# Nanobody substitutions against a bacterial ParE-like toxin domain-containing protein

Target sequence: MISRTAERFRKLLADLPKETQRQAREAYAQFKKDPYYPGLHFKRVHSKRPIYAVRISREYRALGIQQDSEIIWFWVGSHTDYDNILKQLRHA

Starting nanobody: EVQLLESGGGEVQPGGSLRLSCAASGFTFSDATMSWYRQAPGKQREWVSTIKSDGSISYAESVKGRFTISRDNAKNTLYLQMSSLRAEDTAVYYCAKSFGLDIRGIRINLIYWGQGTLVTVKP

Predicted structure:
Amino acid sequence: MISRTAERFRKLLADLPKETQRQAREAYAQFKKDPYYPGLHFKRVHSKRPIYAVRISREYRALGIQQDSEIIWFWVGSHTDYDNILKQLRHA
Amino acid sequence: EVQLLESGGGEVQPGGSLRLSCAASGFTFSDATMSWYRQAPGKQREWVSTIKSDGSISYAESVKGRFTISRDNAKNTLYLQMSSLRAEDTAVYYCAKSFGLDIRGIRINLIYWGQGTLVTVKP
């Protein structure tokens, strides 16, 4: 699977704590090696749109859009913000 | 975590003025597109005004010439100066941060909301 990041993702990531940025880089490397590594919790989070989530750490998540054999990561943030975003995606 | 905290709401006479503030944290404020929305009782939440990171400003037709949006990037604060207030301006006012992008035809539009501050313009 080809894994890419959007510019908006990279800007969001730069706003996070430095330790979280390190954990995100580790998760990204692990994802490229094996997307189904259990610690990643890679899963689809929208029933109709190809939106997927991974776990960066206990407190942080990332969201991506998968089409064909490529995923583009477009968002990263706190678990609190992630929960609110999932609610918006389900009800929009 | 994005946090937005509105203040400055209250009761005012028709023709009066109020200044709303929104204290922002958890993101780089100077890079963000910020907006005000409002929701009157029993109505849908409606857009009021937007200020982009480059300073571009837009207003809903119903508030043009009466409301002024501004930002202070050094204080991470968004403002709404309201003047010539009318009864129809009565609403809960919400600070909002927009996040939008288009990925291969899939449009993502997300809004982070504050808790709101009540503005009441007495009849």

The nanobody's CDR3 loop lies across hydrophobic strand residues of the target (I65, I72, F74 and W75) and reaches helical residues, including R8, L12, D81 and I85. CDR1 meets target D15. Numbering is sequential along each chain, with no antibody scheme.

All structures and binding effects here are computed predictions, not experimental measurements. Each mutant is built on the running best, initially the starting nanobody, and compared with it.

## I103V and I111G

Binder I103 rests on target I65, I72 and F74, while I111 makes a backbone hydrogen bond to target Q88. The pair's predicted effect on binding: severe impairment. The mutant has no reliable pose. Valine may underfill the hydrophobic patch, and glycine may loosen the loop.

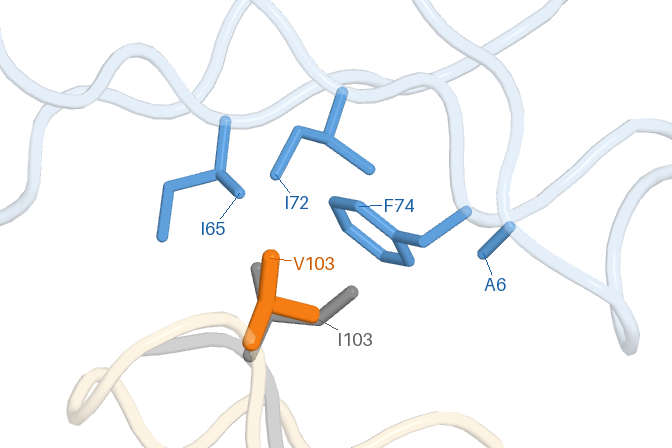
I103V beside target A6, I65, I72 and F74, with the old side chain gray, the new one orange and target residues blue. Throughout, dashed lines are the polar contacts of just the one model drawn; the description keeps to bonds found in a majority of the models.

## L110E and Y112F

Binder L110 touches target I85, and Y112 hydrogen-bonds to target W75 and lies against D81. Swapping in this pair is predicted to leave a much weaker binder. No dependable pose emerges. A charge beside hydrophobic I85 could be costly, as could losing the tyrosine hydroxyl.

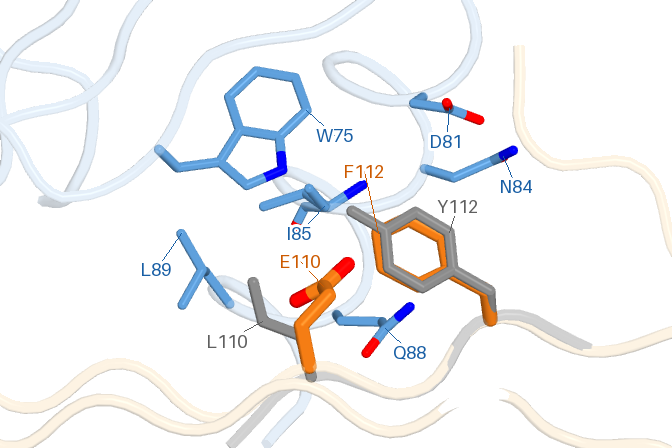
L110E and Y112F laid onto the earlier pose, near target W75, D81 and I85.

## L101F

Binder L101 sits against target R8 and F74. In the model, the change seems to hurt. Phenylalanine keeps both partners and adds target A6, and binder L110 reaches target Q88, but binder F99 loses F74. The larger ring may crowd its neighbor.

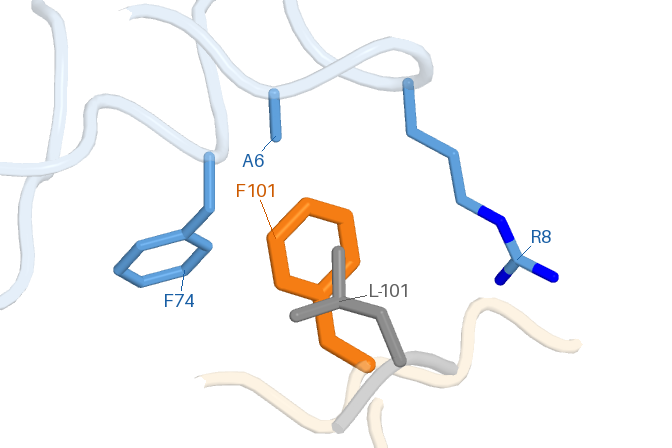
L101F with target A6, R8 and F74.

## I108Y

Binder I108 contacts target I65 and F74. In predicted binding, I108Y is a long step backward from the running best. The mutant cannot be placed with confidence, which suggests that a bulky, polar-tipped ring fits this hydrophobic spot poorly.

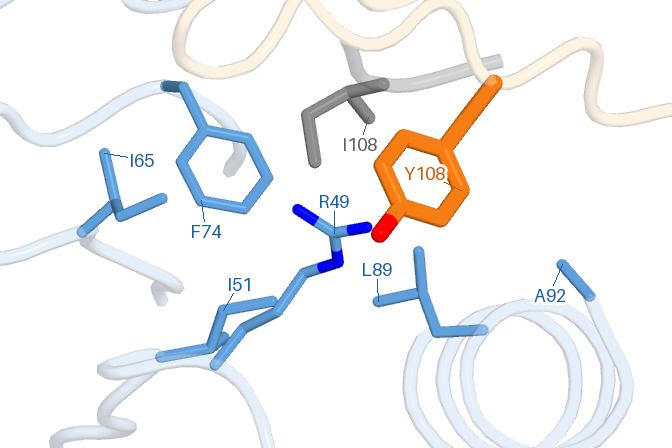
I108Y amid target R49, I51, I65, F74 and L89.

## G100D and I108L

Binder G100 makes a backbone hydrogen bond to target R8, and I108 lies on target I65 and F74. The computed verdict: a probable wash, so neither is kept. D100 retains the backbone bond, L108 holds F74 but loses I65, and binder L110 gains target Q88. Small gains and losses may cancel.

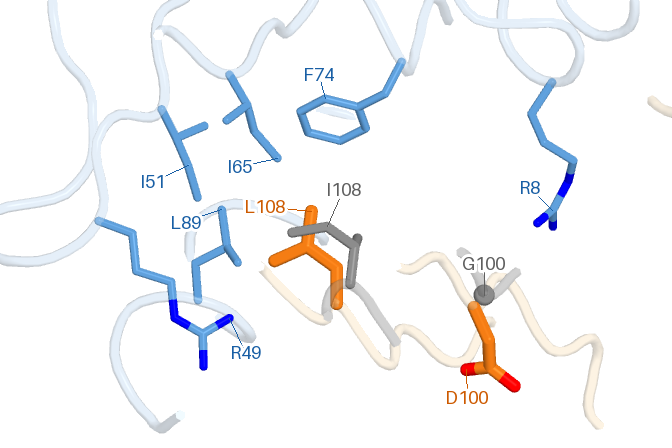
I108L and G100D with target R8, I65 and F74.

## T28N

In CDR1, T28 hydrogen-bonds to target D15. Asparagine is expected to leave an about equally good binder, and threonine stays. N28 only grazes D15, so that bond probably contributes little.

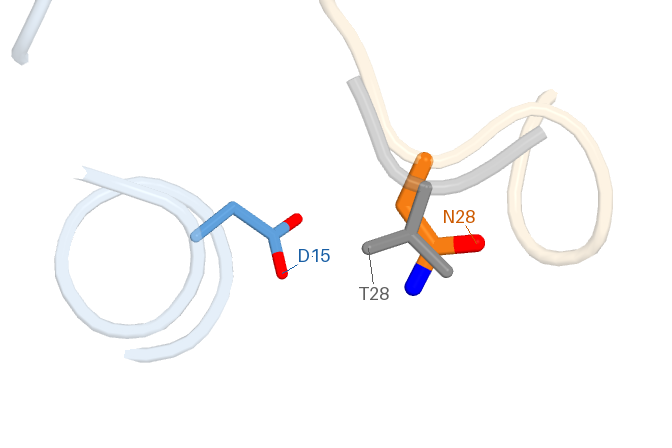
T28N beside target D15.

## I108E and L110Y

Binder I108 covers target I65 and F74, while L110 meets target I85. These changes seem to hurt badly in the prediction. There is no trustworthy pose, but burying a carboxylate or accommodating a large ring could each disrupt the packing.

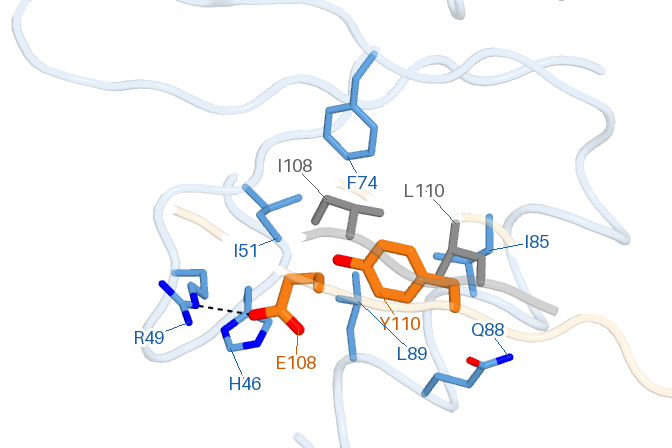
L110Y and I108E near target I51, F74, I85 and L89.

## I106G and N109R

Binder I106 nestles against target P50, I65 and Q67, whereas N109 just brushes target Q88. For modelled binding, the pair is a step backward. The pose is uncertain. Glycine removes a packing side chain and may slacken the loop, though arginine could also contribute.

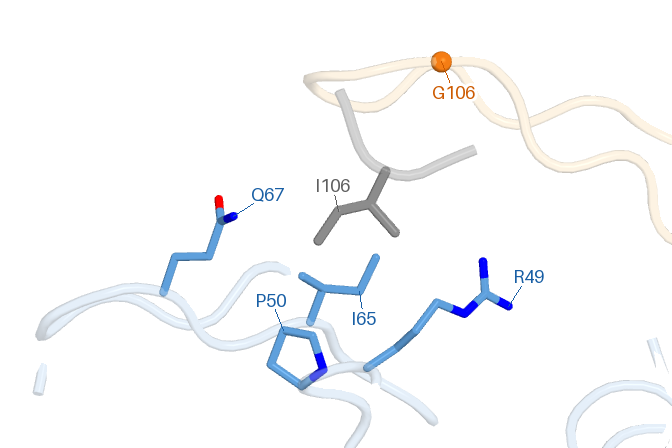
I106G laid onto the earlier pose, with target R49, P50, I65 and Q67.

## I103M and Y112N

Binder I103 touches target I65, I72 and F74, and Y112 engages target W75 and D81. The forecast for this pair: heavy impairment. No convincing pose results. Flexible methionine may fit less snugly, and asparagine may be too short to replace tyrosine.

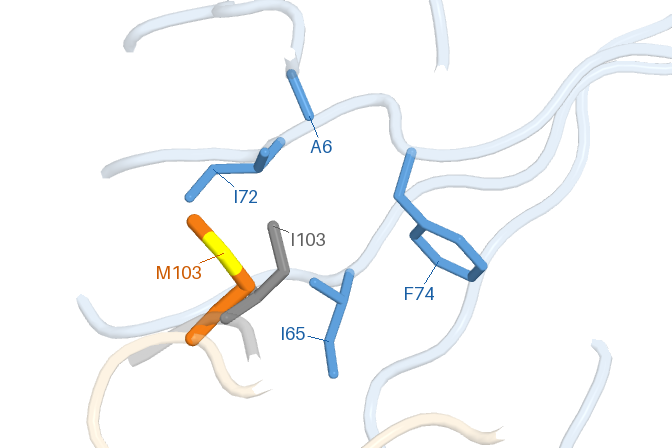
I103M with target A6, I65, I72 and F74.

## I103L and N109D

Binder I103 sits on target I65, I72 and F74, with N109 at the fringe of target Q88. Swapping in both is predicted to weaken binding. L103 keeps its partners and D109 makes no lasting contact, while binder I106 loses target P50 and binder I108 loses target I65. Altered branching or the new charge may shift the loop.

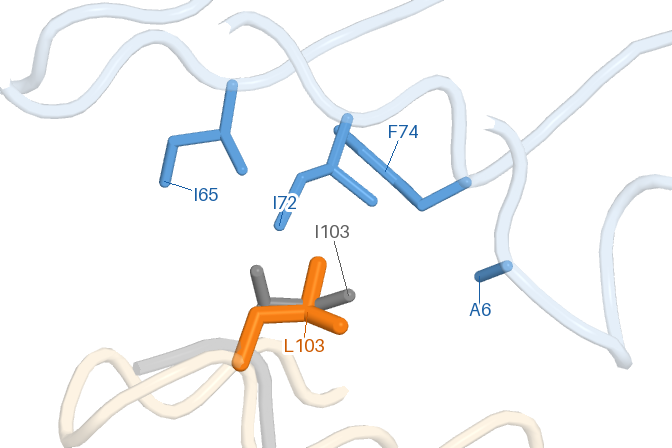
I103L against target A6, I65, I72 and F74.

## F27H and L110I

Binder F27, in CDR1, skims target D15, and L110 rests on target I85. In the model, the changes seem to help greatly, and this mutant becomes the running best.

H27 lies against D15 and makes a backbone hydrogen bond to it, while I110 reaches target F74 and W75 as well as I85. Binder D31 gains a salt bridge to target K11, although binder F99 loses target F74 and binder G100 its bond to target R8. Isoleucine branches nearer the backbone and may fill this hydrophobic corner better, but the pair's effects cannot be separated here.

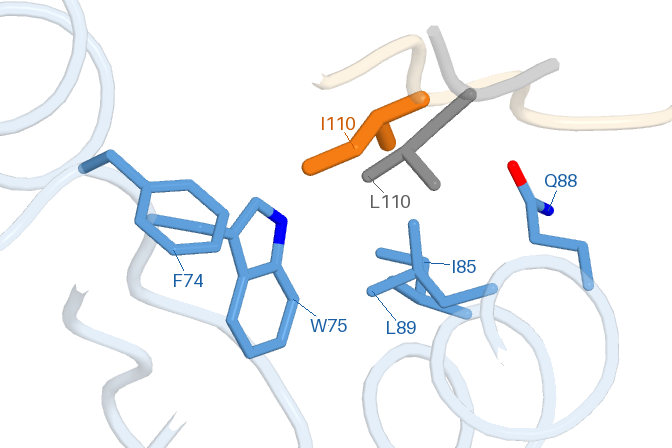
L110I among target F74, W75, I85, Q88 and L89.

## H27F and I108L

Binder H27 bonds to target D15, and I108 now touches target I65, F74 and L89. In computed binding, the pair falls far behind the running best.

F27 scarcely reaches D15, and L108 keeps F74 but trades its other partners for target R49 and I51. Binder G100 regains its bond, but binder D31, L101 and I110 lose target K11, R8 and F74, respectively. Leucine was tolerated alongside G100D, so any cost it carries seems to depend on context.

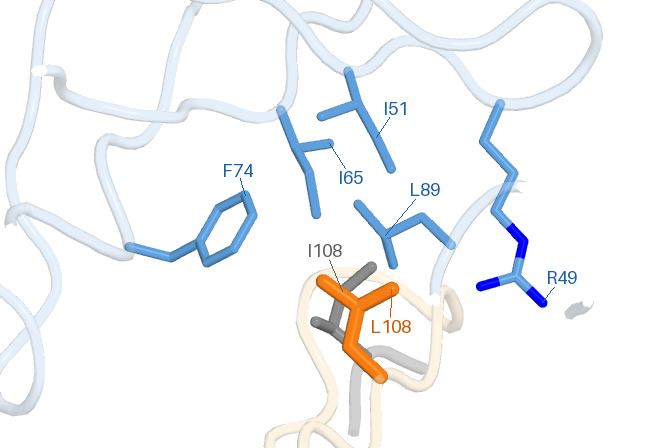
I108L with target R49, I51, I65, F74 and L89.

## I108D and I110Y

Together, these binder isoleucines cover target I65, F74, W75, I85 and L89. The predicted result of replacing them: major impairment. The model finds no reliable pose. As with I108E and L110Y, an acid and a large ring probably suit this hydrophobic surface poorly.

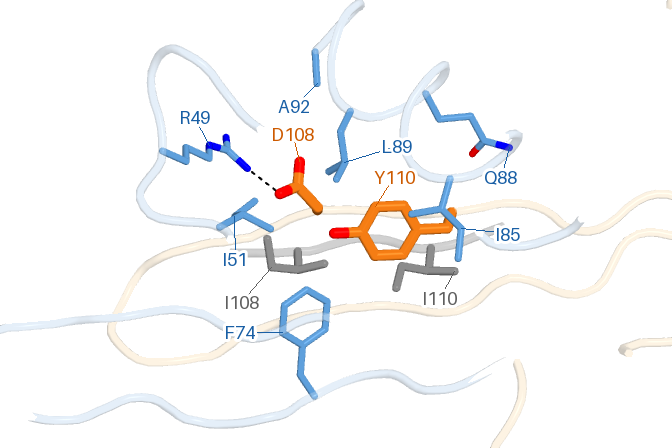
I110Y and I108D near target I51, F74, I85 and L89.

## D102T and N109F

In CDR3, D102 has no stable target contact, and N109 only brushes target Q88 and L89. Swapping in this pair is predicted to give a stronger binder, and both substitutions join the running best. The contacts are essentially unchanged and do not explain the gain. An effect on the loop's own shape is possible.

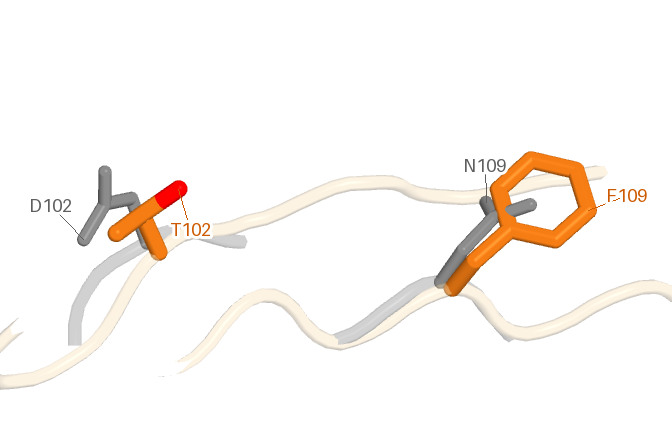
N109F and D102T, with no target residue close enough to draw.

## T28R

Binder T28 now makes a backbone hydrogen bond to target D15. The change seems to do little to predicted binding and is not kept. R28 finds no steady partner and binder H27 loses its bond to D15, while binder I106 picks up target Q67. Again, bonds to D15 appear dispensable.

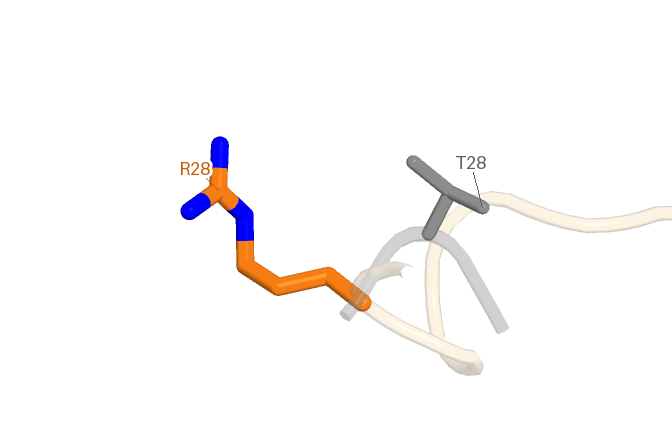
T28R, with the old binder laid onto the new pose and no target residue close enough to draw.

## H27F

Binder H27 touches target D15 and makes a backbone hydrogen bond to it. In predicted binding, H27F improves on the running best and is kept.

F27 hardly touches D15, and the salt bridge to target K11 disappears. However, binder T28 gains a hydrogen bond to D15, binder F99 meets target L12, and binder E1 meets target S78, so the nanobody may seat differently. Histidine thus seems unnecessary here, although phenylalanine fared badly when paired with I108L in an earlier background.

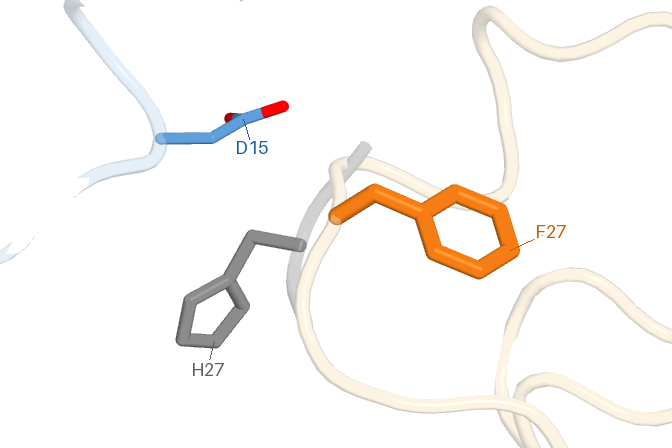
H27F beside target D15, with the old binder laid onto the new pose.

## The resulting design

The best design overall carries D102T, N109F and L110I and is predicted to bind far better than the start.

Its sequence: EVQLLESGGGEVQPGGSLRLSCAASGFTFSDATMSWYRQAPGKQREWVSTIKSDGSISYAESVKGRFTISRDNAKNTLYLQMSSLRAEDTAVYYCAKSFGLTIRGIRIFIIYWGQGTLVTVKP

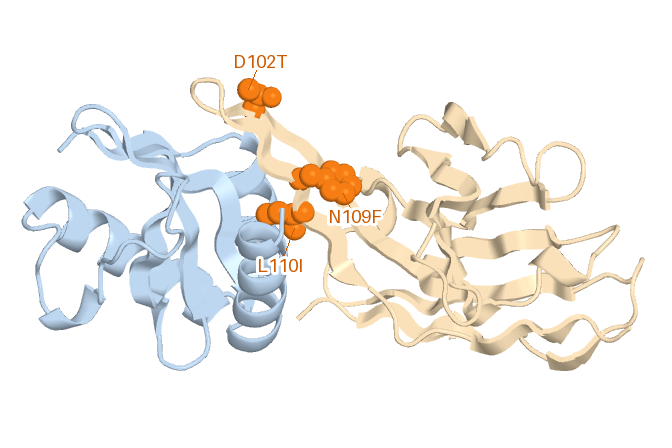
The whole complex, with the target pale blue, the binder pale orange and side chains that differ from the start as orange spheres.

## What this target wants

The predictions favor a hydrophobic CDR3. Binder isoleucines 103, 106 and 108 cover target P50, I65, I72 and F74, and I110 rests on target I85. Aromatic residues flank them, with F99 on target R8, L12 and W75, and Y112 hydrogen-bonding to W75. Positively charged binder R104 pairs with target D68 and E70, while binder V2, R107 and I111 make backbone bonds to target D81, R49 and Q88. Most of these roles rest on modelled contacts or paired substitutions.

At the binder's periphery, the predictions favor F27 and the combination of T102 with F109, and they tolerate changes at 28. They disfavor phenylalanine at 101 and tyrosine at 108. Paired mutants also argue, less directly, against acids at 108 or 110, tyrosine at 110, glycine at 106 or 111, and replacing I103 or Y112.